Designing a minibinder against a BrnT family toxin

An arginine projects from a strand of the target, a BrnT family toxin from Pseudomonadota, beside a patch of nonpolar side chains. A helical minibinder of 79 residues is modelled across this surface.

Target sequence: MAITFDPKKRAITLKERSIDFATDAAKVFAGKTATFTSEQPGHGEVREVTVGWLGDRVVMMVWTQRGDDRHVISMRYCHAGDEKKLLERFKQT

Starting binder sequence: MINELIDILAEPETQKEKLKEFREFFKNNVPSLIPNNKKIRKKFKKLRKEVKKVTTEEQIDDLIDKSFIILLEVLGKSQ

Predicted complex (target, then binder):
């Protein structure tokens, strides 16, 4: 199971947020996570929103399953003041 | 509604686009999503006021985080 992404989105996110889809997505998936699955395919594919850890910060990652691959669409750090609540709410789904 | 919020995380490539879509989200969706729970309705009304004030992507993302917290609270409490 591999990580894939749009190279343009990877470059922008790395430049603007210092998060690299190519290396950091796997780190997030390897740790403690909670995931909300969209079950309404209004865009032709189901999207997953995962909250998890990159270092000591919580990140929010949007991705979708494409065959055997996990296709990462977006990653960003969450607001530091809301990290605990986000983890709590995502776990309850 | 959560799908639209997920789209705002995923689709816009610029701060200007993200702000526009997030404001449209509150314009088009929040009235129809206010449940029969006055606590949650108050939280959304407060959030809507904050959306009018924000100008930076960091501020928008903070409010998106708060929107997820509220919307997932609604789902977790079951109707």
């Amino acid at each position: 199971m591999a990580i894939t992404f749009d190279p343009k989105k990877r470059a922008i996110t790395l430049k603007e947020r210092s998060i690299d889809f190519a290396t950091d997505a796997a780190k997030v998936f390897a740790g403690k996570t909670a995931t909300f699955t969209s079950e309404q395919p209004g865009h032709g594919e189901v999207r997953e929103v995962t909250v998890g850890w990159l270092g000591d910060r919580v990140v929010m990652m949007v991705w979708t399953q494409r065959g055997d691959d996990r296709h990462v669409i977006s990653m960003r750090y969450c607001h530091a003041g809301d990290e605990k609540k986000l983890l709590e709410r995502f776990k309850q789904t | 509604m959560i799908n639209e919020l997920i789209d705002i995380l995923a689709e816009p490539e610029t701060q200007k686009e993200k702000l526009k879509e997030f404001r449209e989200f509150f314009k088009n969706n929040v009235p129809s999503l206010i449940p029969n729970n006055k606590k949650i309705r108050k939280k959304f009304k407060k959030l809507r006021k904050e959306v009018k004030k924000v100008t930076t992507e960091e501020q928008i993302d903070d409010l998106i985080d708060k929107s997820f917290i509220i919307l997932l609270e609604v789902l977790g409490k079951s109707q």

All structures and binding outcomes here are computed, so experiments might show something different.

At the start, that arginine, target R76, pairs with D61 and D65 on binder helix 4. Further along this helix, F68, I69 and L72 meet a surface that includes target M60, L86 and F90. Binder helix 1 lays I2, I6 and L9 across target F36, V49, M60 and V62, while its D7 and E11 pair with target R47. Each trial changes the working design, meaning the best binder so far, and only improvements are carried forward.

1. Problem: I need a binder at least as good as the working design. Does D65S/F68M clear that bar? Solution: No, it is predicted to fall far short. Binder D65 originally forms a salt bridge with target R76 and a hydrogen bond to the backbone of target H79, while binder F68 rests against target M60 and F90. The variant cannot be placed reliably, so its contacts are unknown, and neither change can be blamed alone.

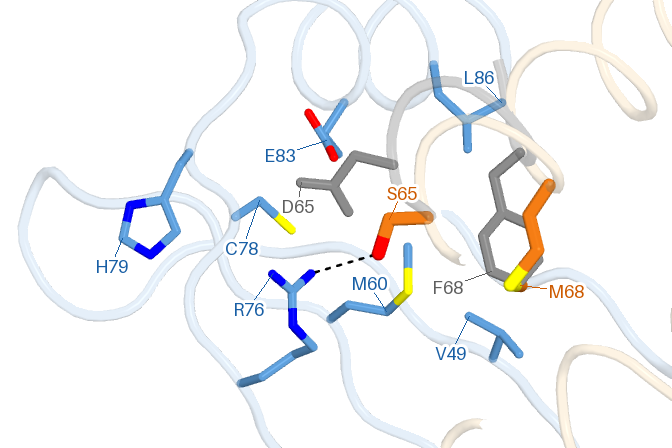
D65S/F68M near target M60, R76, H79 and L86, with old side chains gray, new ones orange and target residues blue. The close-ups each come from a single predicted structure, whose polar contacts are dashed; only those that persist from model to model count as bonds in the text.

2. Problem: True or false: compared with the working design, D65F/L72I alters binding very little. Solution: False; predicted binding deteriorates sharply. Phenylalanine cannot reproduce the salt bridge to target R76, and isoleucine reshapes a side chain that lies against target F36, R89, F90 and T93. Either could matter, but no trustworthy model of the complex emerges.

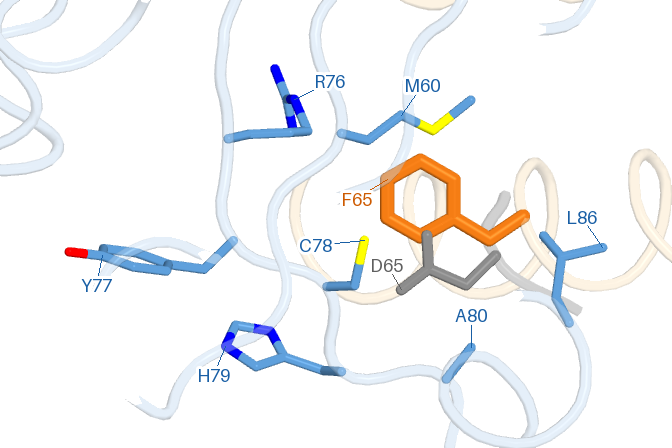
D65F among target M60, R76, C78, H79 and L86.

3. Problem: Explain how T14N affects binding. Solution: It leaves predicted binding about as it is. Neither threonine nor asparagine at this binder loop position keeps a lasting contact with the target, which probably explains the indifference. The working design retains T14.

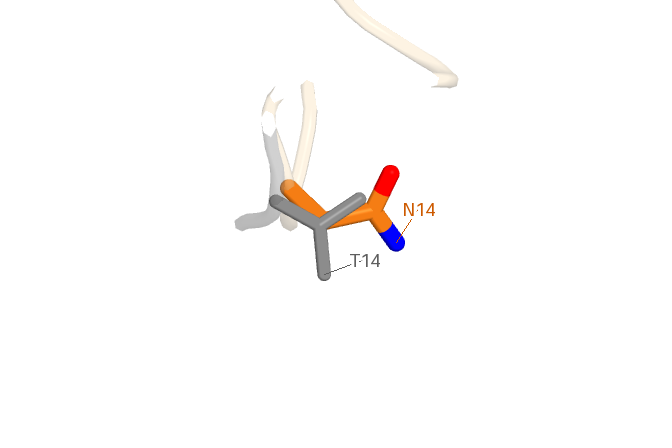
T14N, with no target residue near enough to draw.

4. Problem: Characterise the effect of D62E on binding. Solution: Favourable: predicted binding improves, and E62 joins the working design. Both acids lean on target H79 from binder helix 4. The longer glutamate also comes near target D82, a like charge that would ordinarily repel it, so the contacts do not explain the gain.

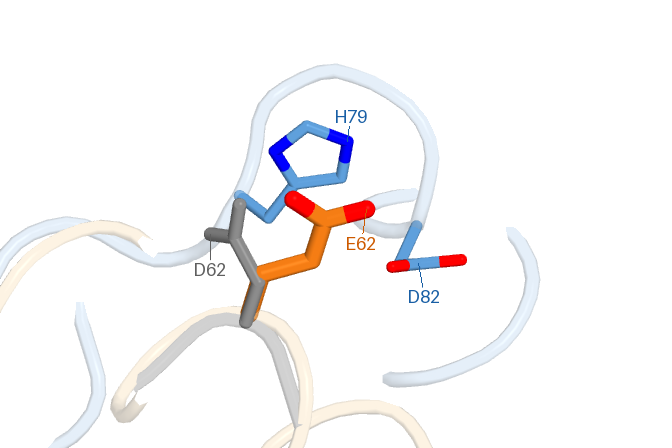
D62E beside target H79 and D82.

5. Problem: I need to match or beat the working design. Does T14N/D65T manage that? Solution: No, its computed binding is far weaker. Binder residue 14 still makes no lasting contact. Binder T65 only grazes target M60, D82 and L86, giving up the aspartate's bonds to target R76 and H79. Since T14N alone makes little difference in trial 3, D65T is the likelier cause.

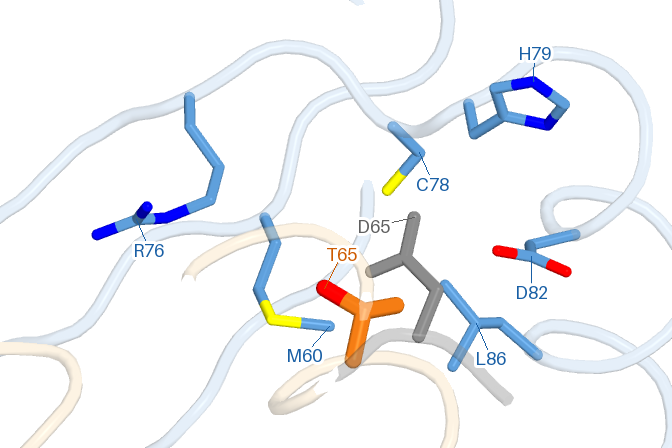
D65T with target M60, R76, H79, D82 and L86.

6. Problem: True or false: D61Q/D65W makes little difference to binding. Solution: False; modelled binding deteriorates greatly. Both binder aspartates that pair with target R76 become neutral, and one becomes very bulky. Lost charge attraction and crowding are plausible reasons, but the variant has no dependable placement in which to check them.

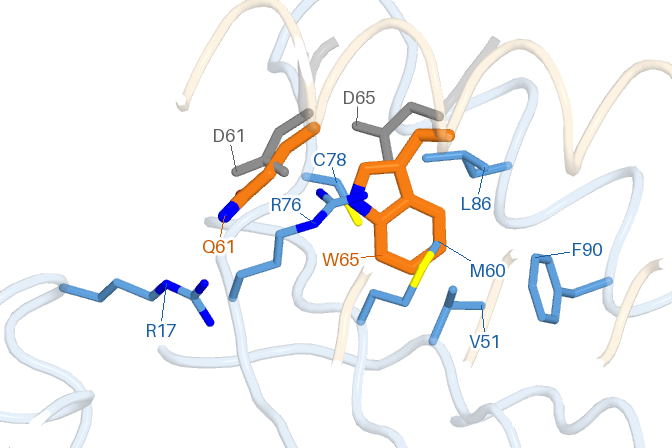
D61Q/D65W laid onto the earlier design's pose, near target R17, M60, R76, L86 and F90.

7. Problem: Explain briefly what F68M/E73L does to binding. Solution: It erodes predicted binding. On binder helix 4, M68 still touches target M60 but trades target F90 for R76 and C78. Binder L73 meets target L86, whereas the glutamate forms a salt bridge with target R89. The binder also shifts, taking its I2 and I6 off target F36. The effects of the two changes cannot be separated.

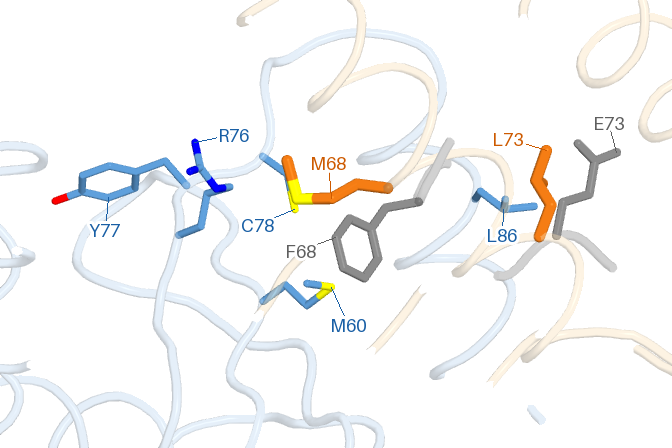
F68M/E73L near target M60, R76, C78 and L86, with the old binder laid onto the new pose.

8. Problem: Characterise the effect of N3D/Q15A on binding. Solution: Favourable: computed binding improves, and both changes enter the working design alongside E62. On binder helix 1, D3 preserves the asparagine's hydrogen bonds to target S38 and the Q40 backbone, and now also nestles against Q40. Binder I6 gains contact with target S38, and binder L9 with target V49. Binder residue 15 has no steady partner before or after, though alanine may stabilise helix 2. Either change could be responsible.

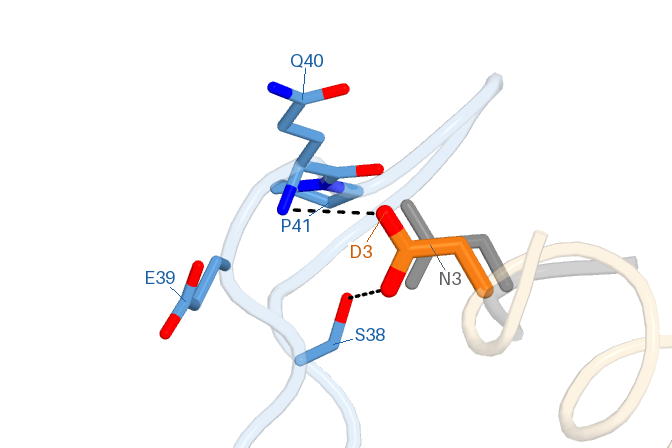
N3D beside target S38, E39, Q40 and P41.

9. Problem: I need a binder no weaker than the working design. Does E57Q/D61N qualify? Solution: No, it is predicted to miss by a wide margin. Binder Q57 loses the glutamate's salt bridge to target R17, and binder N61 touches target H79 instead of pairing with target R76. The binder moves, and its L9 loses a backbone hydrogen bond to target S74. Neutralising two acids on helix 4 plausibly weakens its hold on these arginines.

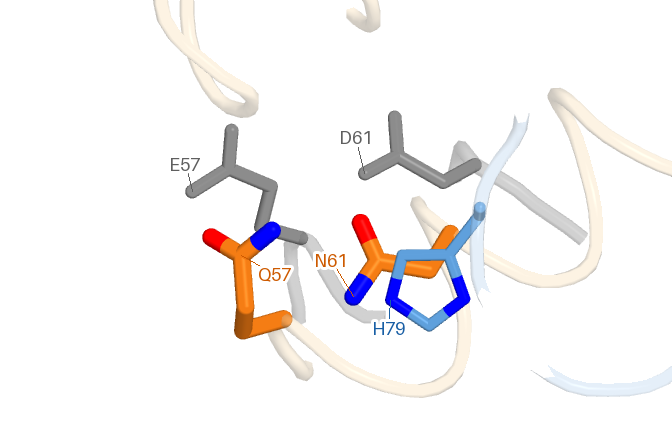
E57Q/D61N with target H79, the old binder laid onto the new pose.

10. Problem: True or false: D65T alone alters binding very little. Solution: False; predicted binding drops steeply. Binder T65 can hydrogen-bond to target R76, but the aspartate's salt bridge, its bond to the target H79 backbone and its contacts with target C78 and L86 disappear. A new salt bridge from binder E58 to target R76 does not make up the loss, suggesting that the position of the charge matters.

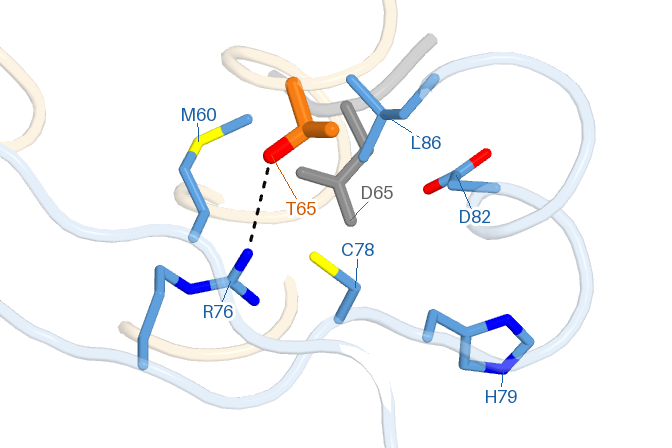
D65T among target R76, C78, H79 and L86.

11. Problem: Explain how D61N alone affects binding. Solution: It severely erodes modelled binding. Binder D61 holds target R76 through a salt bridge and a backbone hydrogen bond, whereas N61 merely brushes target H79. The binder shifts, and its I2 and I6 leave target F36. Asparagine is nearly the size of aspartate, so the missing charge is the likely reason. This change could by itself account for trial 9.

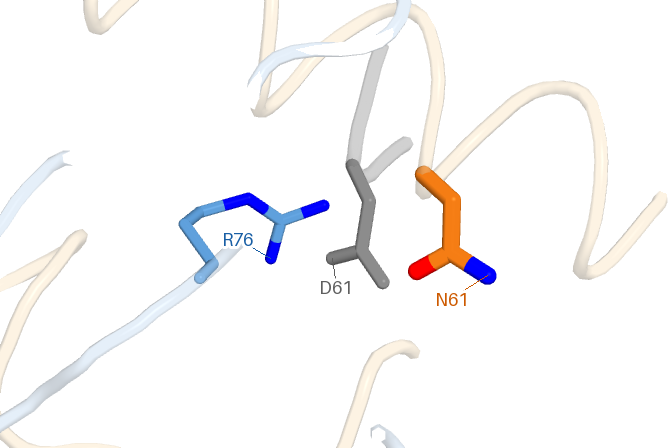
D61N beside target R76, with the old binder laid onto the new pose.

12. Problem: Characterise the effect of D7N/K18E on binding. Solution: Unfavourable: predicted binding suffers greatly. At binder position 7, the salt bridge to target R47 becomes a hydrogen bond. On binder helix 2, E18 pairs with target R17 and R76, replacing a lysine that sits near the like charge of R17. Attractive as that looks, the binder moves, and its helix 1 loses contacts with target F36 and V49. Neither change is isolated here.

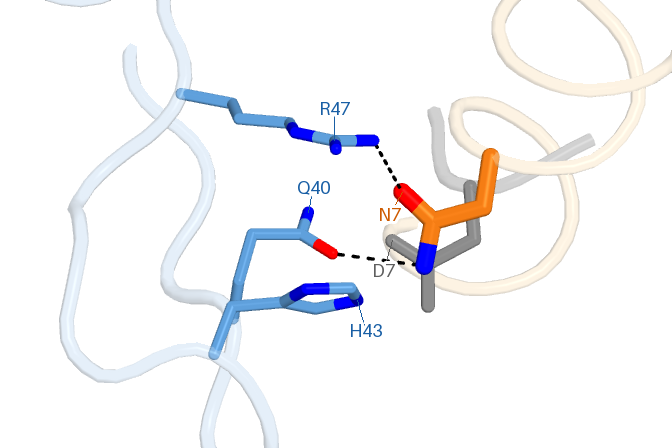
D7N near target Q40, H43 and R47.

13. Problem: I need a binder at least as good as the working design. Does E73D clear that bar? Solution: Yes, it roughly matches it in predicted binding. The shorter acid on binder helix 4 still lies against target R89 and keeps the salt bridge, so either length appears to serve. With no clear gain, E73 stays.

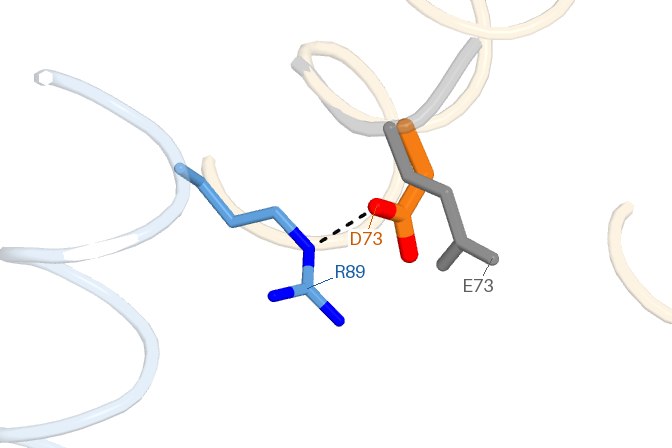
E73D beside target R89.

14. Problem: True or false: compared with the working design, I6V alters binding very little. Solution: True, according to the prediction. On binder helix 1, valine reaches the same target residues as isoleucine: F36, S38, R47 and V49. A slightly smaller branched, nonpolar side chain seems sufficient here. The working design keeps I6.

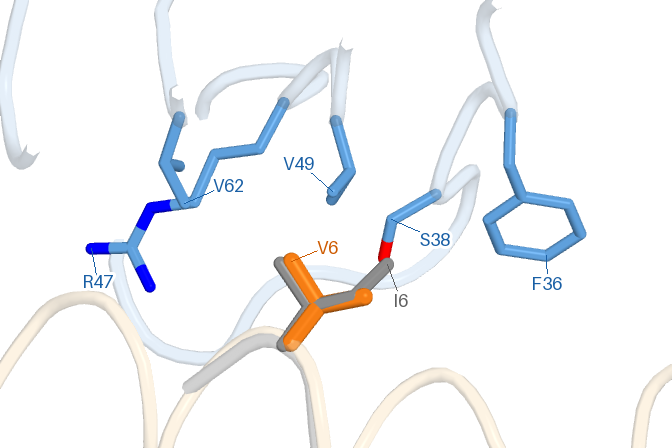
I6V among target F36, S38, R47, V49 and V62.

15. Problem: Explain briefly what D61N/L72M does to binding. Solution: It erodes computed binding heavily. Binder N61 only skims target R76, with no salt bridge. Binder M72 keeps target F36 and F90 but exchanges target R89 and T93 for V51, and the binder settles differently. D61N alone causes a large predicted loss, so this trial says little about methionine at 72.

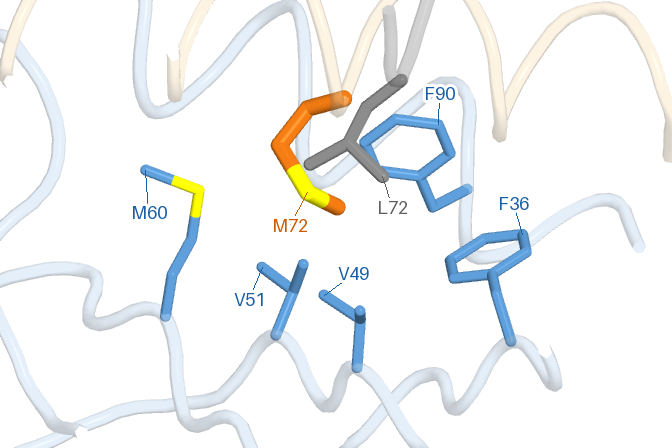
L72M near target F36, V51, M60 and F90, with the old binder laid onto the new pose.

16. Problem: Characterise the effect of I69W on binding. Solution: Unfavourable: modelled binding suffers badly. Binder I69 fits against D82, K85 and L86 of the target. Tryptophan hydrogen-bonds to target D82 and reaches target V51, but loses L86. The binder is displaced, and its helix 1 gives up contacts with target F36 and V49. The large ring probably cannot fit without disturbing the rest of the interface.

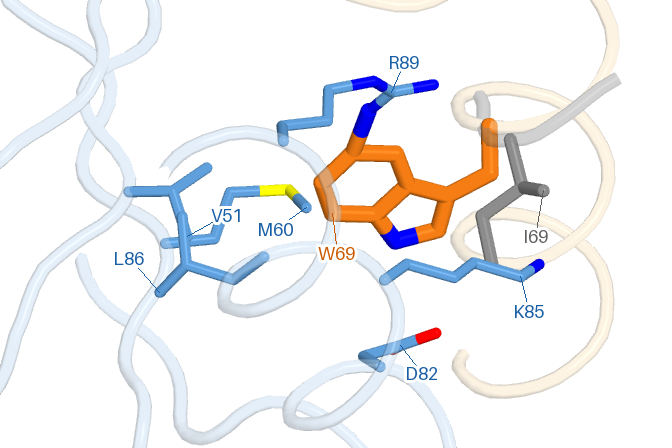
I69W among target V51, D82, K85 and L86.

17. Problem: I need to equal or surpass the working design. Does D65F alone do so? Solution: No, its predicted binding falls far below. The ring lies against target M60, V62 and R76, but cannot make the aspartate's salt bridge or hydrogen bond. The binder shifts, and its L9 parts from target V49, M60 and S74. As with threonine, the new contacts seem a poor substitute for a well-placed acid.

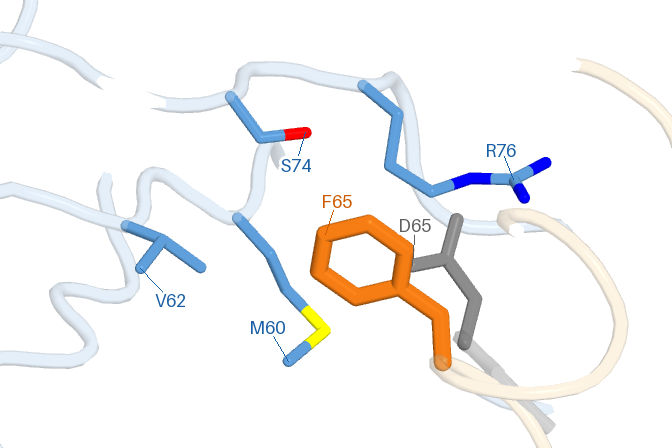
D65F near target M60, V62, S74 and R76, with the old binder laid onto the new pose.

18. Problem: True or false: E4A/K18E makes little difference to binding. Solution: False; predicted binding deteriorates sharply. Binder position 4, on helix 1, has no lasting target contact in either form. Binder K18 sits near target R17, but E18 finds no steady partner this time. Elsewhere, binder E57 loses its salt bridge to target R17, and binder I6 leaves target F36. The contacts at the changed positions do not explain so large a loss. K18E is shared with trial 12, making it a suspect, though it is never tested alone.

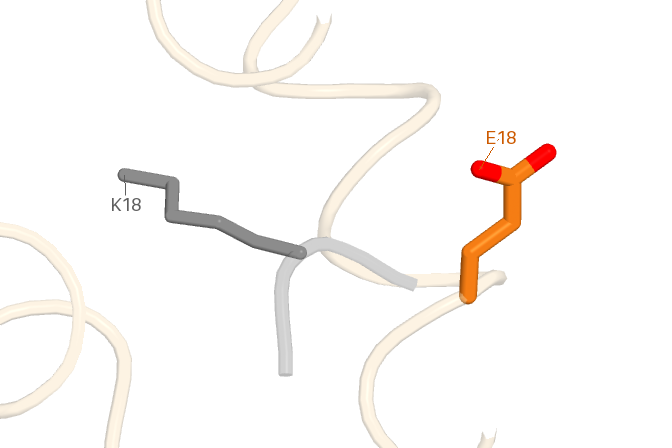
K18E with the old binder laid onto the new pose and no target residue near enough to draw.

The best design overall is N3D/Q15A/D62E, from trials 4 and 8. It is predicted to bind better than the starting design, with moderate confidence in the modelled interface.

Final binder sequence: MIDELIDILAEPETAKEKLKEFREFFKNNVPSLIPNNKKIRKKFKKLRKEVKKVTTEEQIDELIDKSFIILLEVLGKSQ

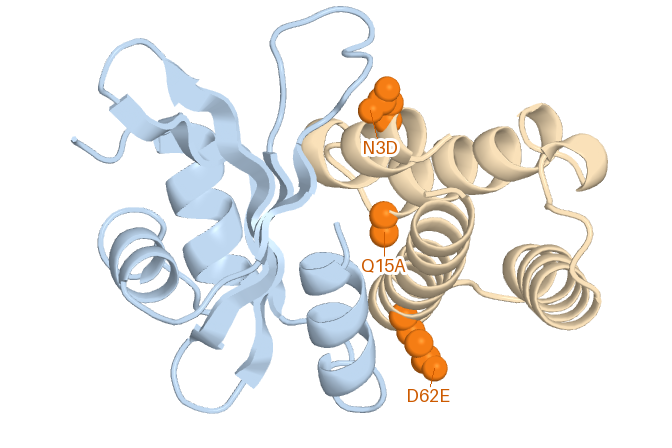
The whole final complex, with the target pale blue, the binder pale orange and the side chains of N3D/Q15A/D62E as orange spheres.

Above all, the predictions favour aspartates at binder positions 61 and 65, both facing target R76. Every variant that replaces either is computed to bind far worse, including the single changes D61N, D65T and D65F. Nonpolar contacts accompany this pair: binder I2, I6, L72 and L75 cover target F36, while binder L9, F68 and I69 spread over target V49, M60, V62, L86 and F90. Binder position 6 accepts isoleucine or valine, and position 73 accepts either acid opposite target R89.

The predictions also favour glutamate at binder position 62, and D3 together with A15. They argue against tryptophan at 69 and, less firmly because the evidence comes from paired changes, against K18E, F68M and neutralising binder D7, E57 or E73. Avoid trading the existing fit for a new local contact: several variants with weaker predicted binding gain one while binder helix 1 slips off target F36.